# Side-chain requirements of a nanobody interface with GroES

The site considered here on the bacterial co-chaperonin GroES poses a mixed chemical problem. Its strands offer backbone groups for hydrogen bonding and nonpolar side chains for burial, but acidic and basic residues lie close by. A binder must cover the nonpolar surface while accommodating the charges around it.

The target sequence is: MKLRPIEDNVVVKIAAAAEEKTIGGIIIPDTAKEKPQIAEVIAVGTDEDLQAVVKVGDNVLYGKYSGTEVELDGEKYLILSKSDILAIVEE

The starting nanobody is: QLQLVESGGGLVQAGGSMRLSCAASGFSDRSILGWHRQAPGKQRELVAKIDIGRTDYDDSVKGRFTISRDNTKNTVYLQMNSLKVEDTAVYYCAAVTHEPDAVDSYWGQGTQVTVSS

The predicted pose of the binder on its target:
């Protein structure tokens, strides 16, 4: 199966969350571990304006309810549109 | 040309061991390689996968199966120990590739593993 983003869509992969740890023997509730809002760009759609600002390998900040989750052969991806991307995360 | 070719399957007694091999011609070191299996009348399921610096296993095979990769030979292996009758299936080599314009998946033809009691 092939996943080829079109238009202003990108395929991203969510970076692994930091390993959950107990603090002082107390389990931190899942609500304290918010879903990561940063993902790595894996593939970029066909829109020229998108391609000008988003590159493969970029880390993007996105809205926490944005995008469509897709699983391909046990690998999880997220499809975001350009408008779902809030920022490029740079170091 | 991208190809996945499995070998090493066959008949084995329960409690025995077997190693599957997959020649992964044309796949880069950054491809995600793995093994899936399909038992008769069941859906294909992930068994193990390997990426740079990471391995992942289905809970049913943890501690018994080991996936490994030899990039100099472009080969991925599945070492299966303590085999059970429930491990009987066709085992498929699979790859996921990341291209700038697509995510794509590839499958081998499969190799039969039969575990007899």
């Amino acid at each position: 199966m092939k996943l080829r983003p079109i238009e202003d869509n990108v395929v991203v992969k969510i970076a692994a969350a930091a390993e959950e740890k107990t603090i002082g023997g107390i389990i931190i509730p899942d609500t304290a571990k918010e879903k990561p809002q940063i993902a790595e760009v894996i593939a970029v759609g066909t829109d020229e304006d998108l391609q000008a600002v988003v590159k493969v390998g970029d880390n993007v900040l996105y809205g926490k309810y944005s995008g469509t989750e897709v699983e391909l052969d046990g690998e999880k991806y997220l499809i975001l549109s350009k408008s779902d991307i809030l920022a490029i995360v740079e170091e | 040309q991208l190809q996945l070719v499995e070998s090493g399957g066959g008949l084995v007694q329960a409690g025995g061991s077997m190693r599957l091999s997959c020649a992964a011609s044309g796949f880069s070191d950054r491809s995600i390689l793995g093994w899936h299996r399909q038992a008769p009348g069941k859906q294909r399921e992930l068994v193990a996968k390997i990426d740079i610096g990471r391995t992942d296993y289905d809970d049913s095979v943890k501690g018994r199966f080991t996936i490994s990769r030899d990039n100099t030979k472009n080969t991925v292996y599945l070492q299966m120990n303590s085999l059970k009758v429930e491990d009987t299936a066709v085992y498929y080599c699979a790859a996921v590739t990341h291209e700038p314009d697509a995510v794509d998946s590839y499958w081998g033809q499969g190799t039969q593993v039969t575990v007899s009691s």

All structures and effects on binding are computed, not measured, and may be mistaken. Numbering is sequential along each chain and follows no antibody convention. Each step mutates the running best and is compared with it.

## CDR2 and the base of CDR3

The first step, K49N, replaces a CDR2 lysine that lies against the target's Glu75, forms a salt bridge with it and hydrogen-bonds to the backbone of Gly74. Predicted affinity rises, and the variant becomes the running best. Asn49 hydrogen-bonds to Glu75 and to the backbone of the target's Asp73. Elsewhere in the binder, Val96 gains contact with Asp73, while Asp56 comes near the like charge of Glu75. A short, neutral amide may fit this turn well enough to outweigh the lysine's lost salt bridge.

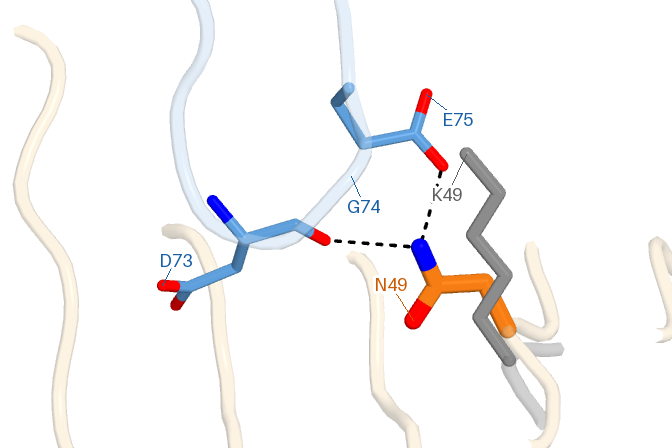
K49N beside Asp73, Gly74 and Glu75, with the old side chain gray, the new one orange and target residues blue. Here and below, any dashes link polar atoms that lie close in one sampled model; the discussion ignores those that don't recur across predictions.

Next, A95R alters a CDR3 alanine that only grazes the target's Asp73. The variant is far inferior by the score and cannot be placed reliably on the target. Although an acidic partner lies nearby, the base of the loop may lack room for arginine.

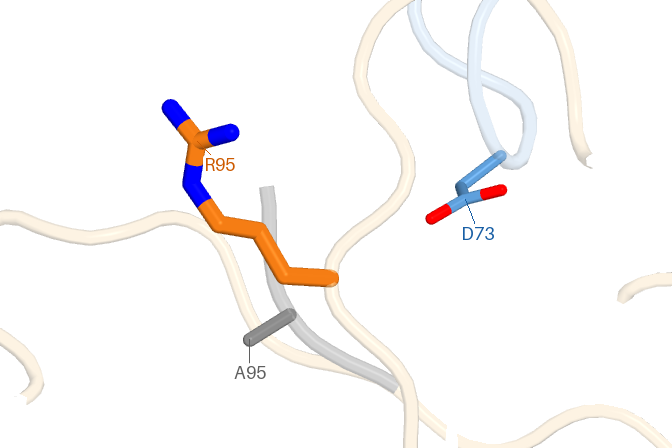
A95R laid onto the earlier design's pose, near the target's Asp73.

R54K exchanges a CDR2 arginine that, in the running best, forms a salt bridge with the target's Glu75 and sits near its positively charged Lys13. Predicted affinity falls. Lys54 keeps no lasting contact with the target, which suggests that the bridge needs arginine's reach and broad guanidinium group as well as its charge.

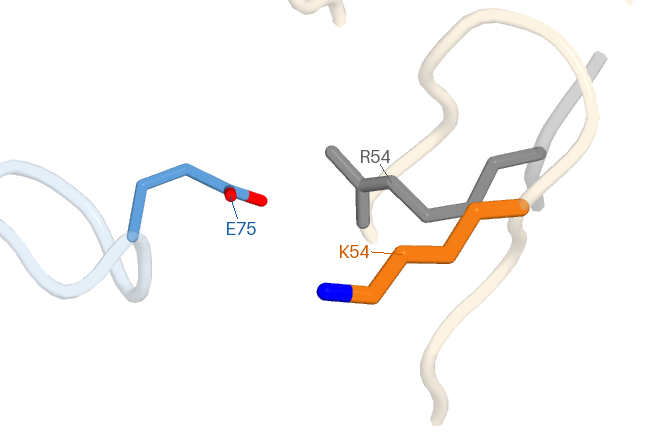
R54K shown with the target's Glu75.

## CDR3 along the target's strands

H98F/P100Y changes two CDR3 residues. His98 rests on the target's Ile42 and Tyr77 and hydrogen-bonds to the latter, while Pro100 makes a backbone hydrogen bond with the target's Val44. Predicted affinity falls sharply, and no dependable binding arrangement emerges. Phenylalanine cannot supply the histidine's hydrogen bond, and tyrosine lacks proline's restraint on the backbone, so either mutation could be responsible.

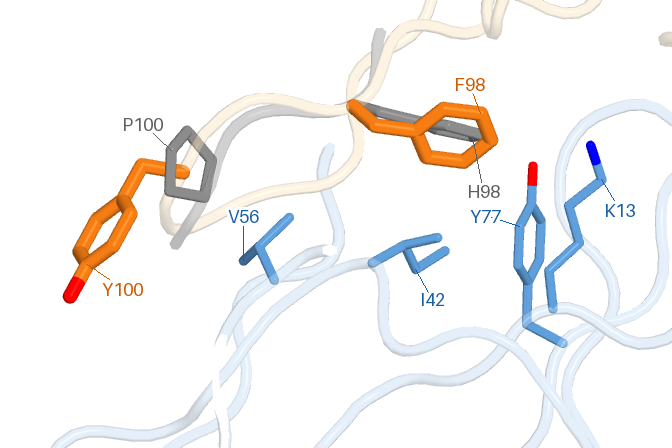
H98F/P100Y with the target's Lys13, Ile42, Val56 and Tyr77.

In N49P/V103D, the binder gives up the asparagine bonded to Asp73 and Glu75, together with a CDR3 valine that pairs with the backbone of the target's Leu3 and touches Tyr77. By the score, the result is far inferior, and its position on the target is uncertain. Proline may distort the strand at CDR2, and aspartate would bring a charge to a largely nonpolar surface, but the effects cannot be separated.

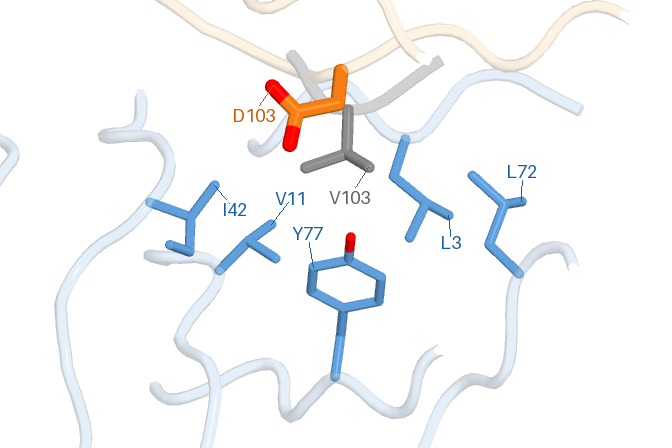
V103D laid onto the earlier design's pose, among the target's Leu3, Val11, Ile42, Leu72 and Tyr77.

P100W changes only the proline whose backbone bonds to the target's Val44. A large fall in predicted affinity follows, with no trustworthy model of the complex. The bulky indole may be hard to accommodate, or the loop may depend on proline for its shape.

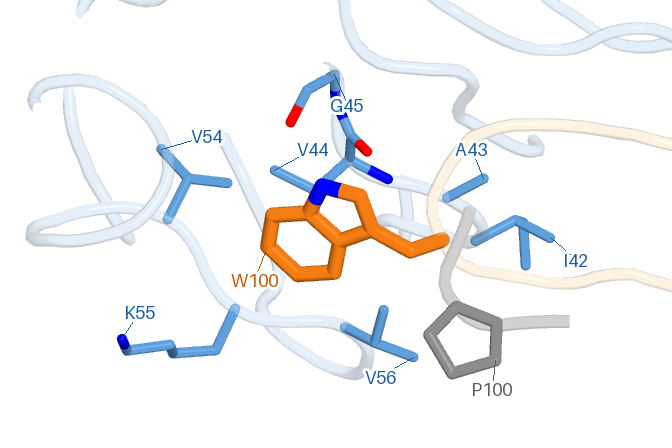
P100W laid onto the earlier design's pose, near target residues including Ile42, Val44 and Val56.

R30Q/A102V combines mutations in CDR1 and CDR3. Arg30 lightly brushes the target's Ile42 and Val56, whereas Ala102 lies against its Lys2 and Arg4. This pair is far inferior by the score and leaves the binding mode unresolved. A branched valine might crowd the adjacent backbone pairing, although loss of the arginine could also matter.

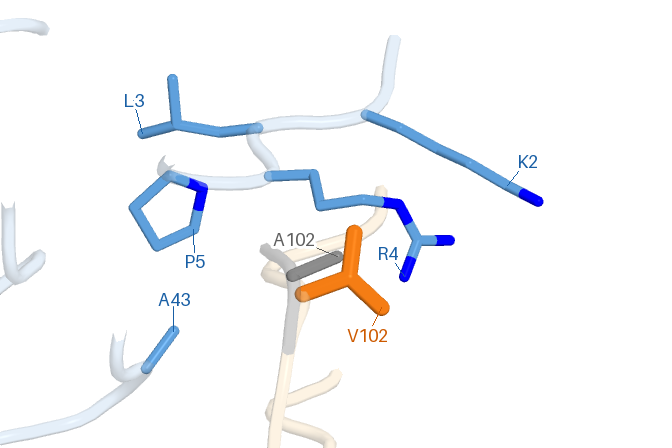
A102V with the target's Lys2, Leu3, Arg4, Pro5 and Ala43.

P100M puts a flexible, unbranched side chain in place of the proline bonded to the target's Val44. Predicted affinity falls steeply, and the nanobody again has no well-defined placement. Since methionine fares as poorly as tryptophan, aromatic bulk is an insufficient explanation. More probably, proline's ring holds CDR3 in a shape that presents its backbone to the target.

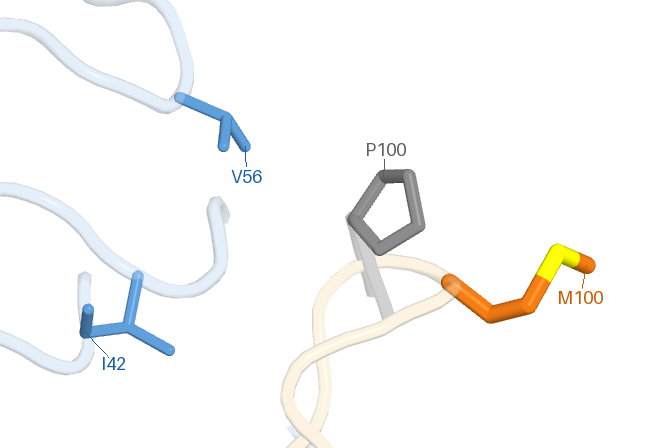
P100M laid onto the earlier design's pose, beside the target's Ile42 and Val56.

V103I/D104E lengthens two neighboring CDR3 side chains by one carbon each. Val103 pairs with the target's Leu3 backbone and touches Tyr77, and Asp104 leans on the target's Lys2. The variant is superior by the score, and both mutations are carried forward. Ile103 keeps the backbone bond and now packs against the target's Leu3, Val11 and Leu72 as well as Tyr77. Glu104 stays on Lys2, while the binder's Ser105 loses a hydrogen bond to the backbone of the target's Met1. Fuller burial of the nonpolar patch is a plausible cause, though neither mutation is tested alone.

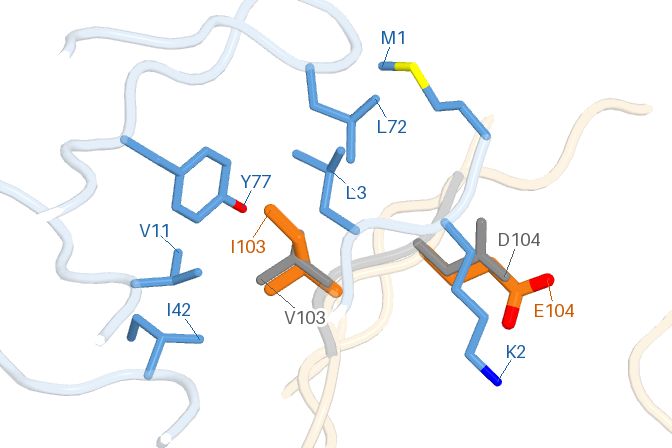
V103I/D104E with target residues including Lys2, Leu3, Val11, Leu72 and Tyr77.

## Around the acidic turn

N49E places a carboxylate where the CDR2 asparagine hydrogen-bonds to the target's Asp73 backbone and Glu75. Predicted affinity falls greatly. Glu49 still touches Glu75 but makes neither hydrogen bond, and the two negative charges now lie close together. Repulsion and lost bonding probably outweigh the bond that the binder's Ser105 regains with the target's Met1.

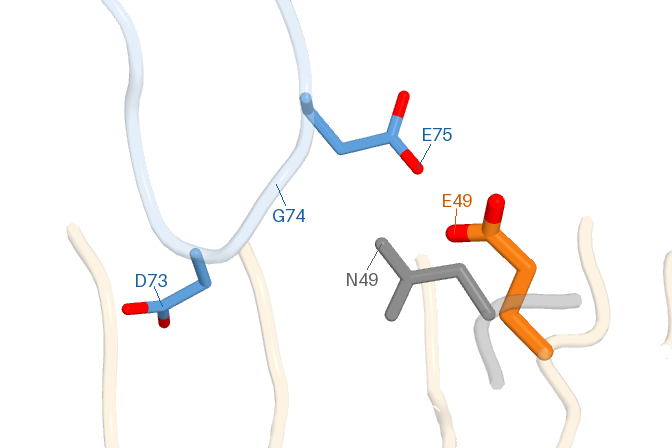
N49E beside the target's Asp73, Gly74 and Glu75.

S105M replaces a CDR3 serine that pairs with the target's Met1 backbone, touches Leu72 and hydrogen-bonds to Asp73. The score places this variant far below the running best. Met105 preserves the backbone pairing and contacts Leu72 and Asp73, but the serine's bond to Asp73 is gone, and the binder's framework His36 bonds to that residue instead. A small hydroxyl seems to suit the carboxylate better than a long nonpolar chain does.

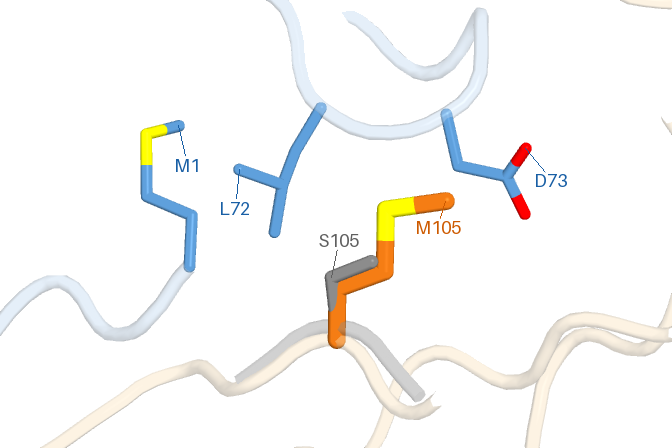
S105M with the target's Met1, Leu72 and Asp73.

I32K/N49K introduces lysines at CDR1 Ile32, which rests on the target's Glu75, and at Asn49, which bonds to Asp73 and Glu75. There is a large fall in predicted affinity. Lys49 forms a salt bridge with Glu75, but Lys32 approaches the target's Lys13. The binder's Arg54 leaves both Lys13 and Glu75, and its Ser105 trades the bond to Asp73 for one to the Met1 backbone. The added positive charges appear to displace existing interactions, with the share of each unclear.

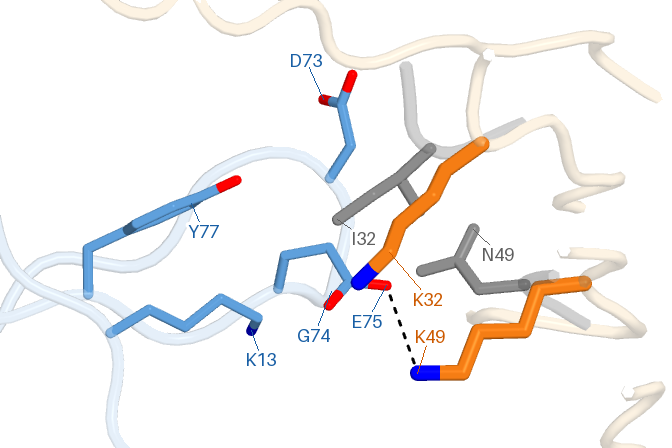
I32K/N49K with the target's Lys13, Asp73, Gly74, Glu75 and Tyr77.

With N49T, a branched alcohol replaces the amide bonded to the target's Asp73 and Glu75. The variant is inferior by the score. Thr49 scarcely reaches Glu75, and the binder's Ser105 again exchanges its Asp73 bond for one to Met1. Being neutral and polar is apparently not enough: of the residues tried at position 49, only asparagine is seen to engage both the Asp73 backbone and Glu75.

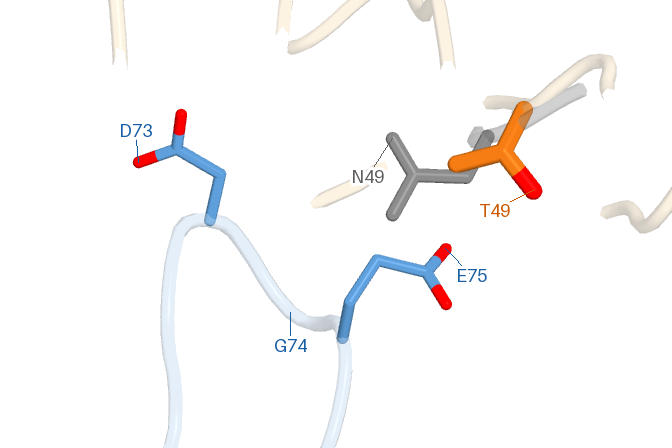
N49T beside the target's Asp73, Gly74 and Glu75.

## The Tyr77 surface and its margins

V96I extends a CDR3 valine that lies against the target's Leu72 and Asp73. Predicted affinity rises, and the mutation joins the running best. Ile96 retains both contacts and also reaches Glu75 and Tyr77. The extra carbon probably fills spare space, while the shared branching near the backbone preserves the local conformation.

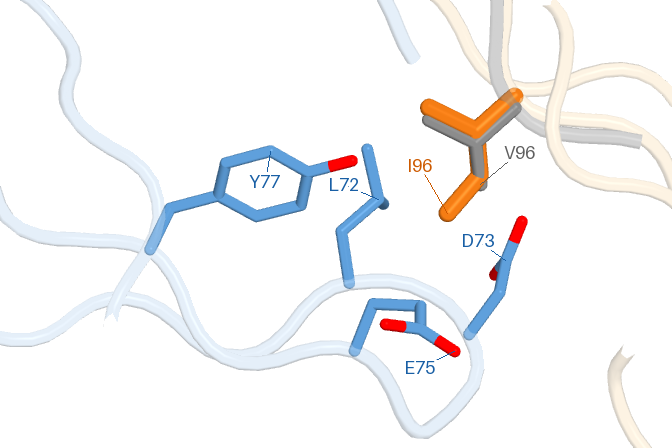
V96I with the target's Leu72, Asp73, Glu75 and Tyr77.

I96V/H98F shortens that isoleucine, which spans Leu72, Asp73, Glu75 and Tyr77, and replaces the histidine that touches the target's Ile42 and bonds to Tyr77. The combination is far inferior by the score and yields no reliable complex. The earlier design with Val96 has a defined interface and differs from this one only at position 98. That comparison implicates phenylalanine, perhaps because it cannot hydrogen-bond to Tyr77.

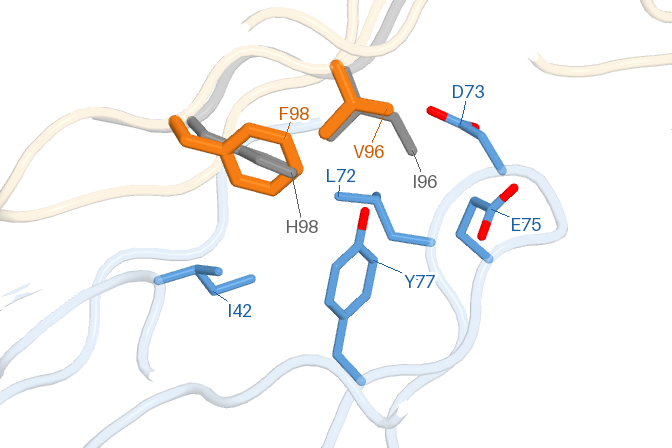
I96V/H98F with the target's Ile42, Leu72, Asp73, Glu75 and Tyr77.

H98Y/I103L alters the same histidine along with the isoleucine seated on the target's Leu3, Val11, Leu72 and Tyr77. Predicted affinity falls by a wide margin. Tyr98 reproduces the histidine's contacts, including a hydrogen bond to Tyr77. Leu103 keeps the backbone pairing and gains Ile42, but no longer packs against Leu3 or Leu72. The shifted branch, the larger ring or both may spoil the fit, so a bond to Tyr77 is no guarantee of a favorable prediction.

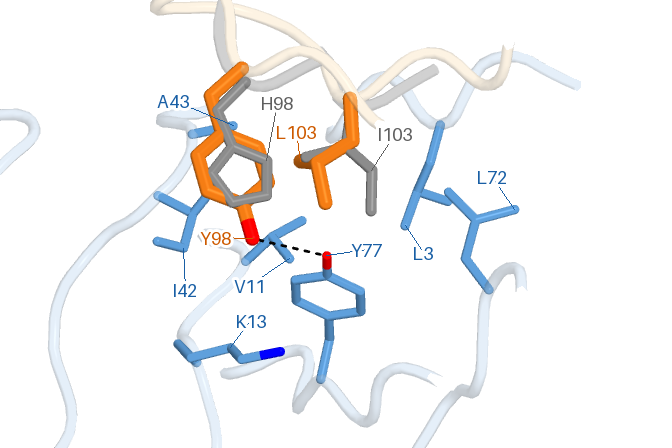
H98Y/I103L with target residues including Leu3, Val11, Ile42, Leu72 and Tyr77.

A95H enlarges the CDR3 alanine that makes glancing contact with the target's Asp73. By the score, the variant is inferior. His95 finds no consistent partner, although the binder's Arg30 gains a hydrogen bond to the target's Ile42 backbone. These contacts do not explain the loss, but the histidine and arginine results together suggest that the loop base favors a small residue.

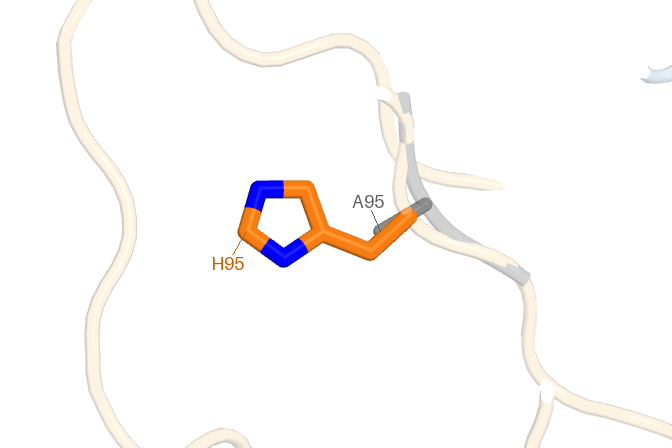
A95H, with no target residue close enough to be drawn.

I32R puts a positive charge in place of the CDR1 isoleucine resting on the target's Glu75. Predicted affinity falls. Arg32 keeps that contact and adds a salt bridge to Glu75, and the binder's Asp51 forms another with the target's Lys13, but Asn49 loses its bond to the Asp73 backbone. The new ion pairs may not repay this loss and the cost of stripping water from their charges.

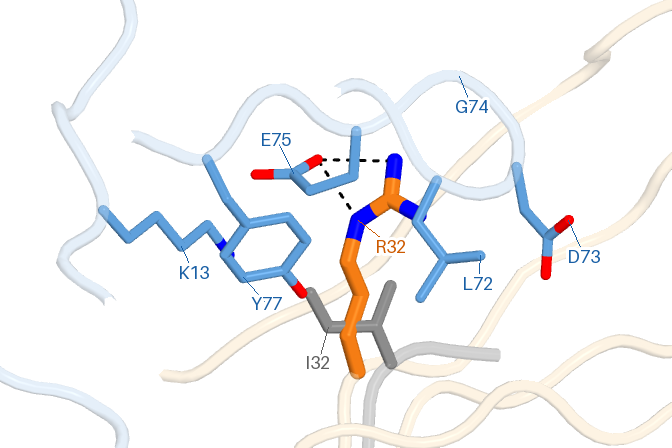
I32R with target residues including Lys13, Asp73 and Glu75.

## The interface as a whole

The best design overall carries K49N/V96I/V103I/D104E. It is far superior to the starting nanobody by the score, and its interface is predicted with confidence.

Its sequence is: QLQLVESGGGLVQAGGSMRLSCAASGFSDRSILGWHRQAPGKQRELVANIDIGRTDYDDSVKGRFTISRDNTKNTVYLQMNSLKVEDTAVYYCAAITHEPDAIESYWGQGTQVTVSS

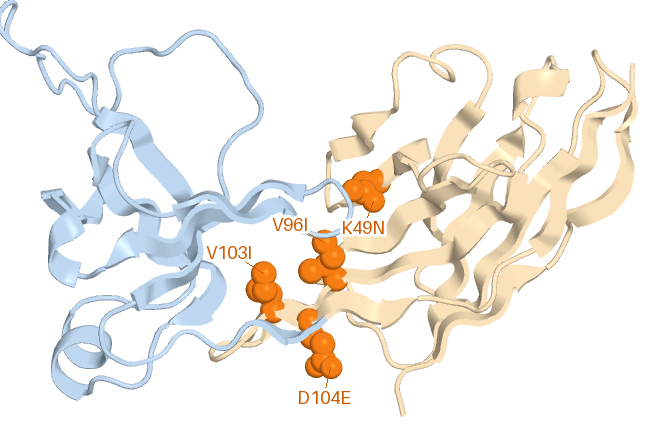
The final complex, with the target pale blue, the binder pale orange and side chains that differ from the start as orange spheres.

The predictions favor a binder whose CDR3 pairs with the target's backbone, through Pro100 to Val44, Ile103 to Leu3 and Ser105 to Met1. Isoleucines at binder positions 96 and 103 cover the surface around the target's Leu72 and Tyr77, with Ile103 favored in company with Glu104. Compact polar side chains supply the specific hydrogen bonds: His98 to Tyr77, Ser105 to Asp73, and Asn49 to Glu75 and the Asp73 backbone. The target's Glu75 is further served by arginine at binder position 54 and isoleucine at 32.

The predictions disfavor replacing Pro100, putting phenylalanine at 98, enlarging Ala95 or Ser105, and placing either charge at 49 or a positive one at 32. At this site, they reward close nonpolar packing and well-placed neutral hydrogen bonds over additional salt bridges.